Scientist: What is the starting design, and how does it sit?

Colleague: It is a 71-residue helical minibinder against RNA polymerase subunit sigma-24 from Candidatus Portnoybacteria. All structures and outcomes here are computed predictions, not measurements.

Target: MDHQEFIKLYDENVTGIYRYILIRVSSKEAAQDLTSEVFLRTWEYIGQSMAARETAVSIQIKSPRAFFYRVAKNLVVDFYREKAKAPISLDELEVQIPDTENNPAERTSLALEMAPVQRALAGLKDDYRDVIIWHYLDDLSVPEIADVLGKSEGAVRVMLHRGLGSARQLIESGK

Starting binder: RRRRRVIRALRAGLFLSSRRAFLLFFELYADQVDDEDLDELKERVQEAAENGTREEAQEAGEDYIDALEEQ

The binder's second helix lays L24, F25 and L28 across a hydrophobic target surface that includes M114, V117, I132, Y136 and I171. Around it, binder R8, R20 and E27 form salt bridges with target E113, D139 and R168, respectively. Each trial alters the template, the best design so far.

Scientist: What does F15L/L23I/L24A/L28I do?

Colleague: Binder F15 rests on target E106, L23 on Y136, L24 on I132 and Y136, and L28 on V117, A167 and I171. Predicted affinity falls steeply, and the binder cannot be placed reliably. Alanine probably leaves a gap and isoleucine's early branch may fit poorly, but the changes cannot be judged separately.

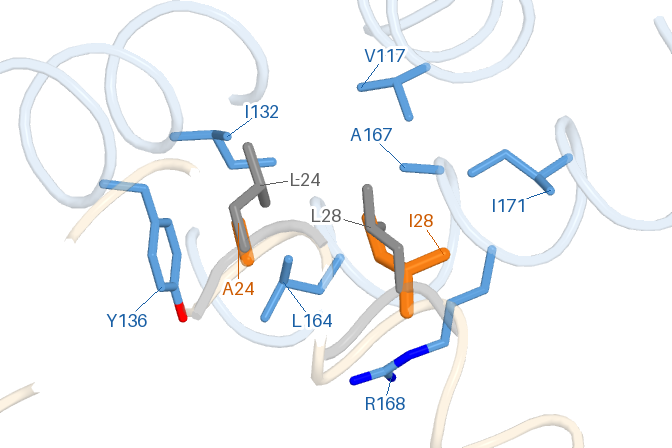
L28I and L24A overlaid on the template's pose near target V117, I132, Y136 and I171, with old side chains gray, new ones orange and target residues blue. Here and below, any dashes link polar atoms that lie close in one sampled model; only those that persist from model to model count as bonds in the text.

Scientist: And A12L/L14I?

Colleague: A12 lies against target L110 and E113, while L14 has no lasting target contact. The pair is expected to hurt, and its pose is uncertain. Leucine may be too bulky at 12, though L14I could also contribute.

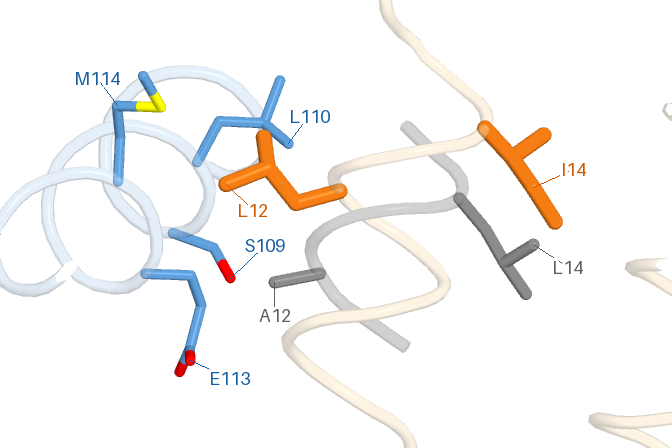
A12L and L14I beside target S109, L110, E113 and M114.

Scientist: What about R20G?

Colleague: Besides its salt bridge, R20 hydrogen-bonds to target H135 and leans on Y136. Predicted affinity rises sharply, so this becomes the template. Glycine only grazes Y136, which loses its backbone hydrogen bond to binder A21 but gains contact with binder E27. Perhaps removing the long side chain lets the helix settle better; the contacts alone don't explain the gain.

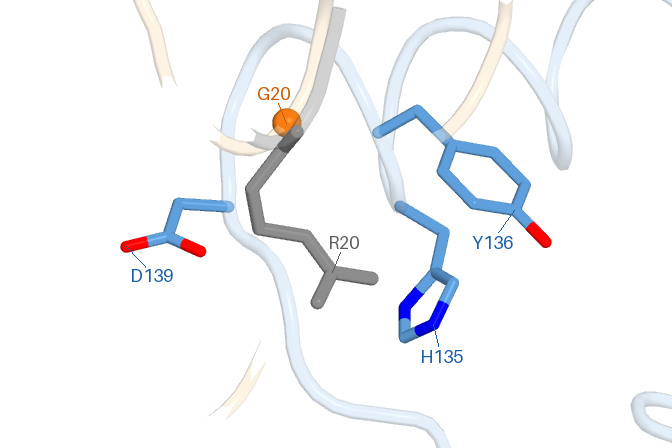
R20G beside target H135, Y136 and D139.

Scientist: How does E27M fare?

Colleague: E27 touches target Y136 and L164, and holds R168 by a salt bridge and a backbone hydrogen bond. The variant scores far below the template. Methionine keeps Y136 and the hydrogen bond but loses L164 and the salt bridge. Farther off, binder F15 leaves target L110 and binder S17 loses its hydrogen bonds to Q96. The charge pair may be steadying this pose.

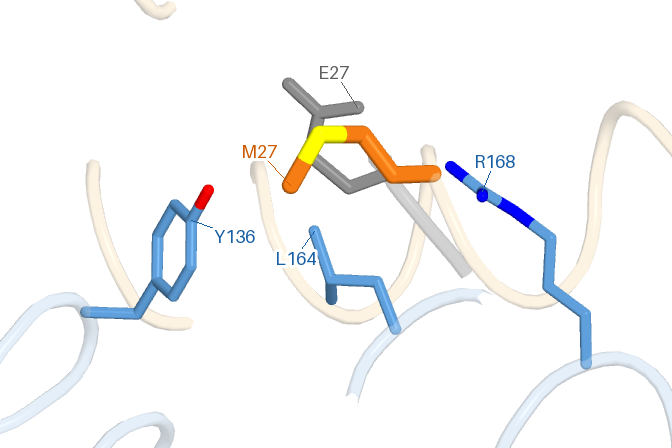
E27M with target Y136, L164 and R168.

Scientist: Suppose the changes are R8A/L24E?

Colleague: R8 pairs with target E113, and L24 covers I132 and Y136. Together the changes are predicted to be very harmful, with no dependable pose. Burying a carboxylate in a hydrophobic patch is a likely cost, though the arginine's loss may matter too.

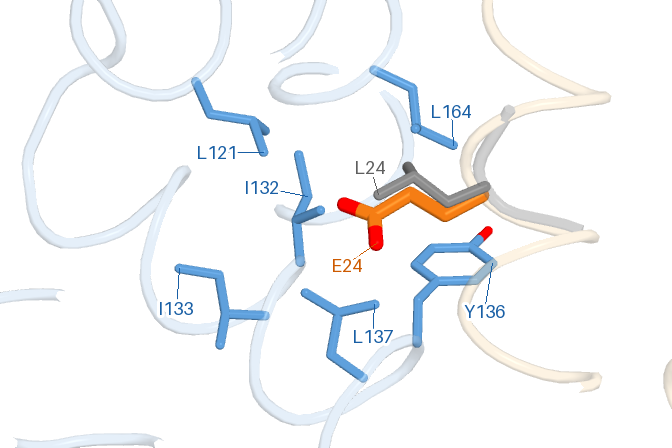
L24E superimposed on the template's pose among target L121, I132, Y136 and L137.

Scientist: And R8L/G20Y/F25N/E27L?

Colleague: R8 and E27 carry salt bridges to target E113 and R168, G20 skims Y136, and F25 covers M114 and V117. Predicted affinity decreases greatly, and the binder's position becomes unclear. Lost charges, renewed bulk at 20 and a polar group at 25 are all plausible causes.

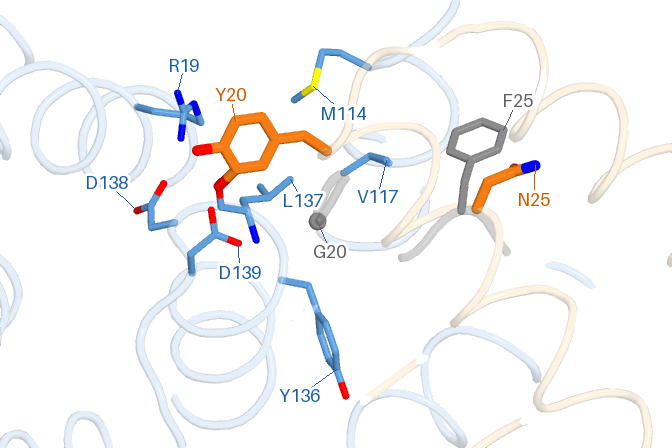
G20Y and F25N near target M114, V117, Y136 and D139.

Scientist: What happens with S17R/Q32M?

Colleague: S17, in a binder loop, hydrogen-bonds to target Q96, and Q32 touches E172. The pair is expected to help and is carried forward. R17 makes a backbone hydrogen bond with target E94 and lies along Q96, while M32 spreads over R168, I171 and E172. Binder L28 gains contacts with L164 and R168, and E27 loses its salt bridge. Methionine may extend the hydrophobic face, but either change could be responsible.

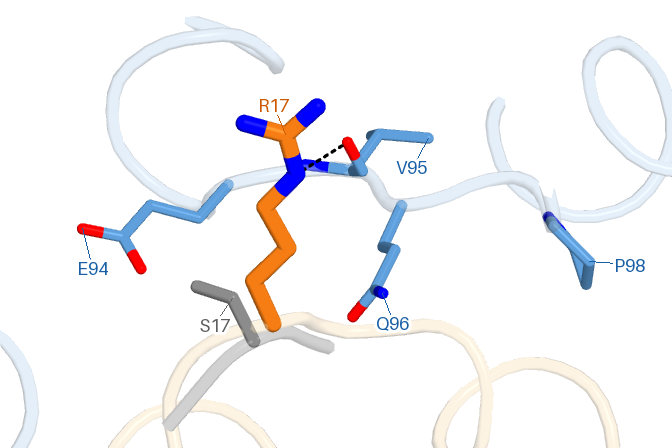
S17R beside target E94, V95, Q96 and P98.

Scientist: What does E27M/Q46M do on this template?

Colleague: E27 still meets target Y136, L164 and R168, while Q46 has no regular target partner. The changes are predicted to be harmless, and the template stays. M27 keeps those contacts, and M46 adds none. With the salt bridge already gone, glutamate presumably has less to offer.

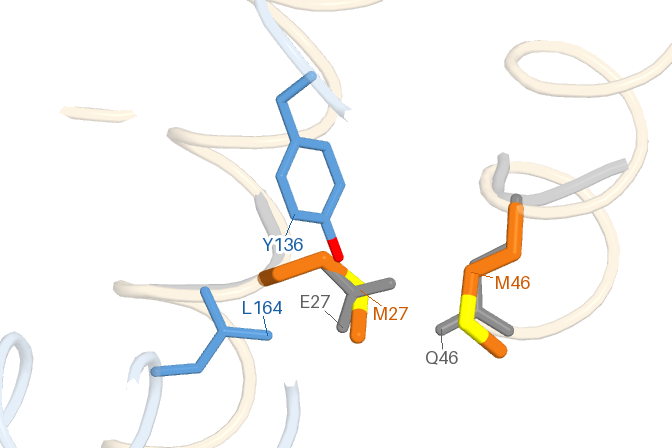
E27M and Q46M, with target Y136 and L164.

Scientist: How about A12R/L24I/F25V/R54Y?

Colleague: A12 meets target L110 and E113, L24 meets I132 and Y136, F25 spans E113, M114 and V117, and R54 brushes Q96. This set scores well below the template. R12 gains a hydrogen bond to target S109 and I24 reaches L137, but V25 hardly reaches M114 and Y54 holds nothing. Binder L28 and M32 also lose contacts with R168. Stripping the ring from 25 is a plausible cost, though it is not isolated.

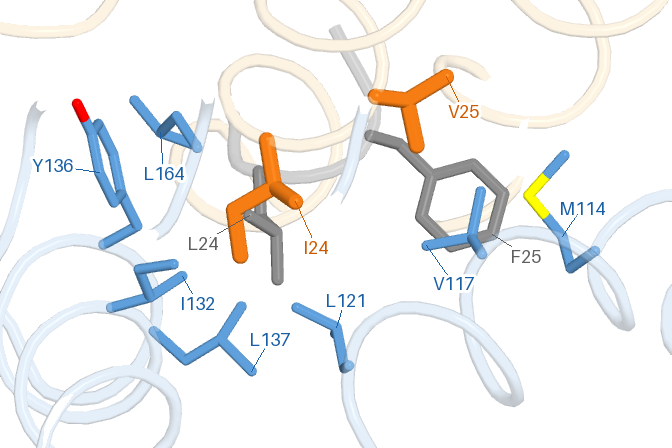
L24I and F25V facing target M114, V117, I132, Y136 and L137.

Scientist: And R5A/Y29F?

Colleague: R5 hydrogen-bonds to the backbone of target I171, and Y29 rests on V117 and I171. Predicted affinity is about level, so neither change is kept. F29 preserves the ring's contacts, A5 just brushes E113, and binder A12, F15 and L16 lose some packing. The tyrosine hydroxyl and the arginine's hydrogen bond both seem dispensable.

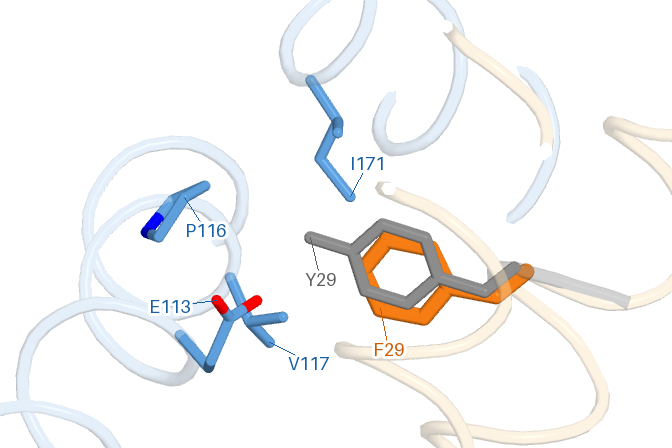
Y29F near target E113, P116, V117 and I171.

Scientist: What comes of L16G/G20P/L24I/Y29H?

Colleague: L16 touches target L93 and L110, G20 skims Y136, L24 covers I132 and Y136, and Y29 covers V117 and I171. The combination is expected to hurt badly, and no trustworthy pose emerges. Glycine removes packing, proline restricts the backbone and histidine is more polar, so several causes are possible.

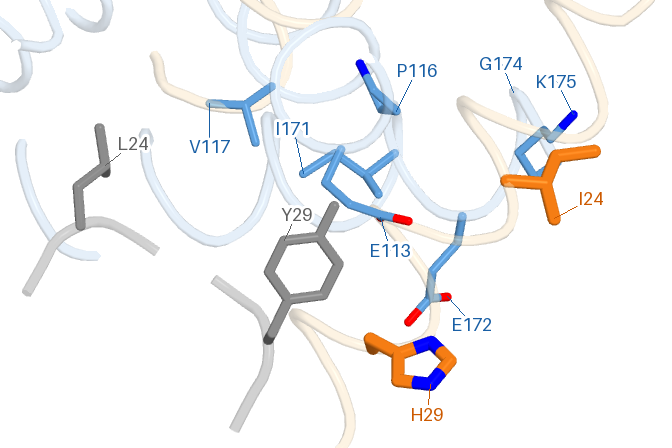
L24I and Y29H laid over the template's pose, with target E113, P116, V117 and I171.

Scientist: What about E27M alone on the current template?

Colleague: E27 lies on target Y136 and L164, with its backbone hydrogen bond to R168. Predicted affinity hardly moves, and the template stands. M27 keeps L164 and the hydrogen bond, though not Y136. The same change was costly earlier, which suggests that glutamate matters when its charge is actually paired.

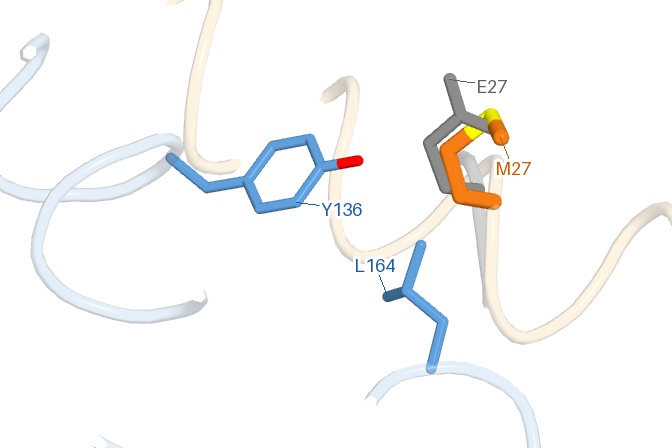
E27M next to target Y136 and L164.

Scientist: And R1S/F15A/F26L/E27M?

Colleague: R1 and F26 have no persistent target contacts, F15 rests on target E106, and E27 sits as before. Predicted affinity increases, making this the template. S1 and L26 remain unengaged, A15 grazes L110, and M27 retains glutamate's contacts. Binder R54 gains a salt bridge to target D139, while A12 and L16 leave L110 and L28 loses its hydrogen bond to R168. Since E27M alone was neutral, the gain probably involves the other changes, perhaps through a small shift in pose.

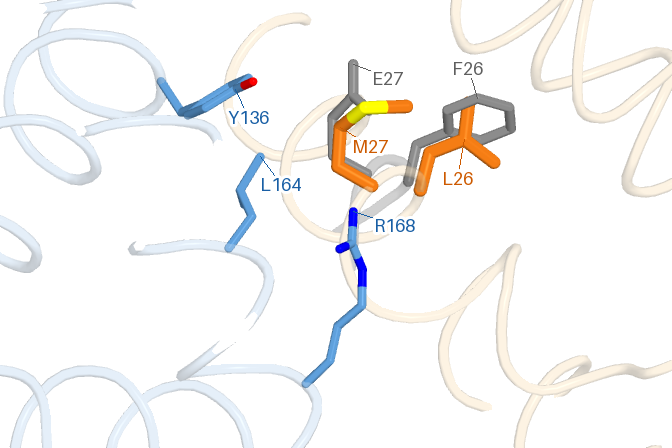
E27M and F26L, with target Y136, L164 and R168.

Scientist: How does L24M/R54Q do?

Colleague: L24 sits on target I132 and Y136, and R54 has that new salt bridge. It scores far below the template and cannot be positioned with confidence. Methionine may fit less snugly than leucine, and glutamine cannot supply the charge; their shares are unknown.

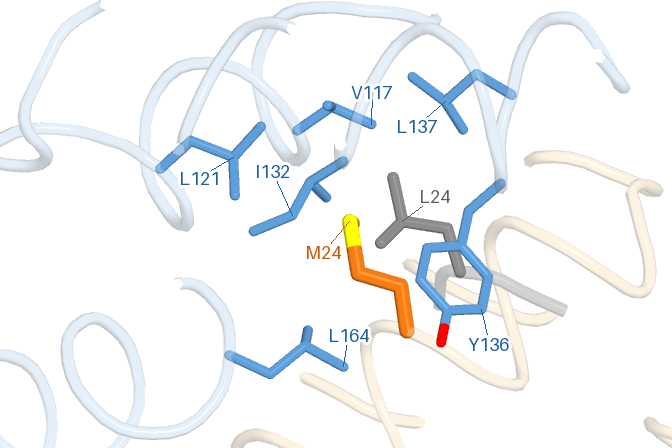
L24M among target V117, L121, I132, Y136 and L164.

Scientist: And S18D/L28M?

Colleague: S18 has no stable target contact, while L28 nestles against target V117, A167 and I171. Predicted affinity falls a long way. D18 forms a salt bridge with the target's R19, and M28 reaches L121 and hydrogen-bonds to R168 but leaves I171. Binder L24 also loses I132. The new contacts may come at the expense of the central packing, though either change could be the cause.

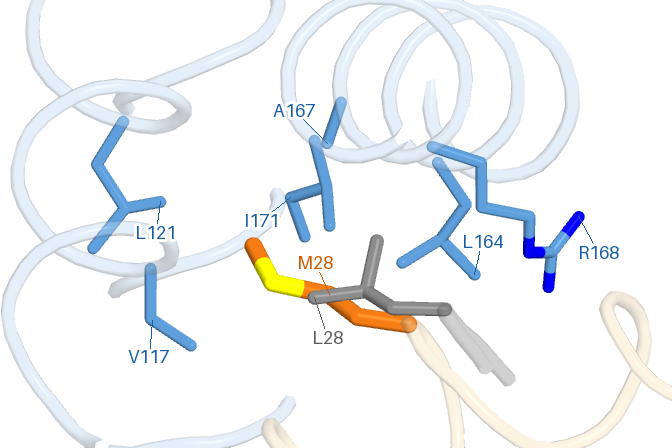
L28M with target V117, L121, A167, R168 and I171.

Scientist: Which design is best overall, and what does this target want?

Colleague: The best carries R1S/F15A/S17R/R20G/F26L/E27M/Q32M. It scores far above the start, with a confidently predicted interface.

Final binder: SRRRRVIRALRAGLALRSRGAFLLFLMLYADMVDDEDLDELKERVQEAAENGTREEAQEAGEDYIDALEEQ

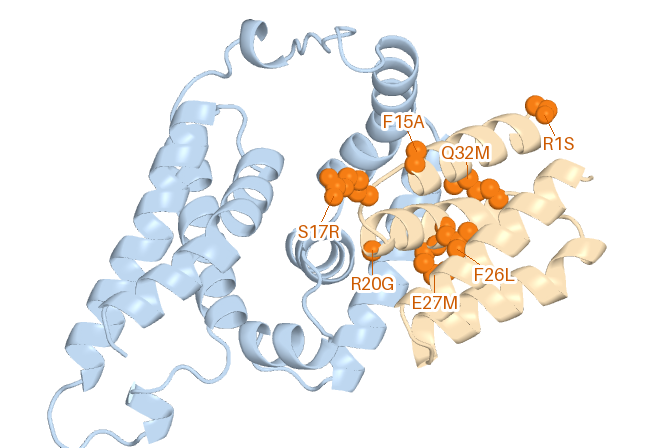
The final complex, target pale blue and binder pale orange, with side chains that differ from the start as orange spheres.

The predictions favor a hydrophobic face on the binder's second helix: leucines at 23 and 24 over target Y136, with 24 also on I132, phenylalanine at 25 over M114 and V117, leucine at 28 over V117, A167 and I171, and tyrosine or phenylalanine at 29. Glycine at 20 gives the clearest single gain. Methionine suits 32 near I171, and is tolerated at 27 once the salt bridge there is absent. At the rim, binder arginines 2, 8 and 54 pair with target E172, E113 and D139.

They argue against bulk at 12 or 20, losing the arginine at 8, and shrinking, reshaping or adding polarity at 24, 25 and 28, although most of those warnings rest on combined changes.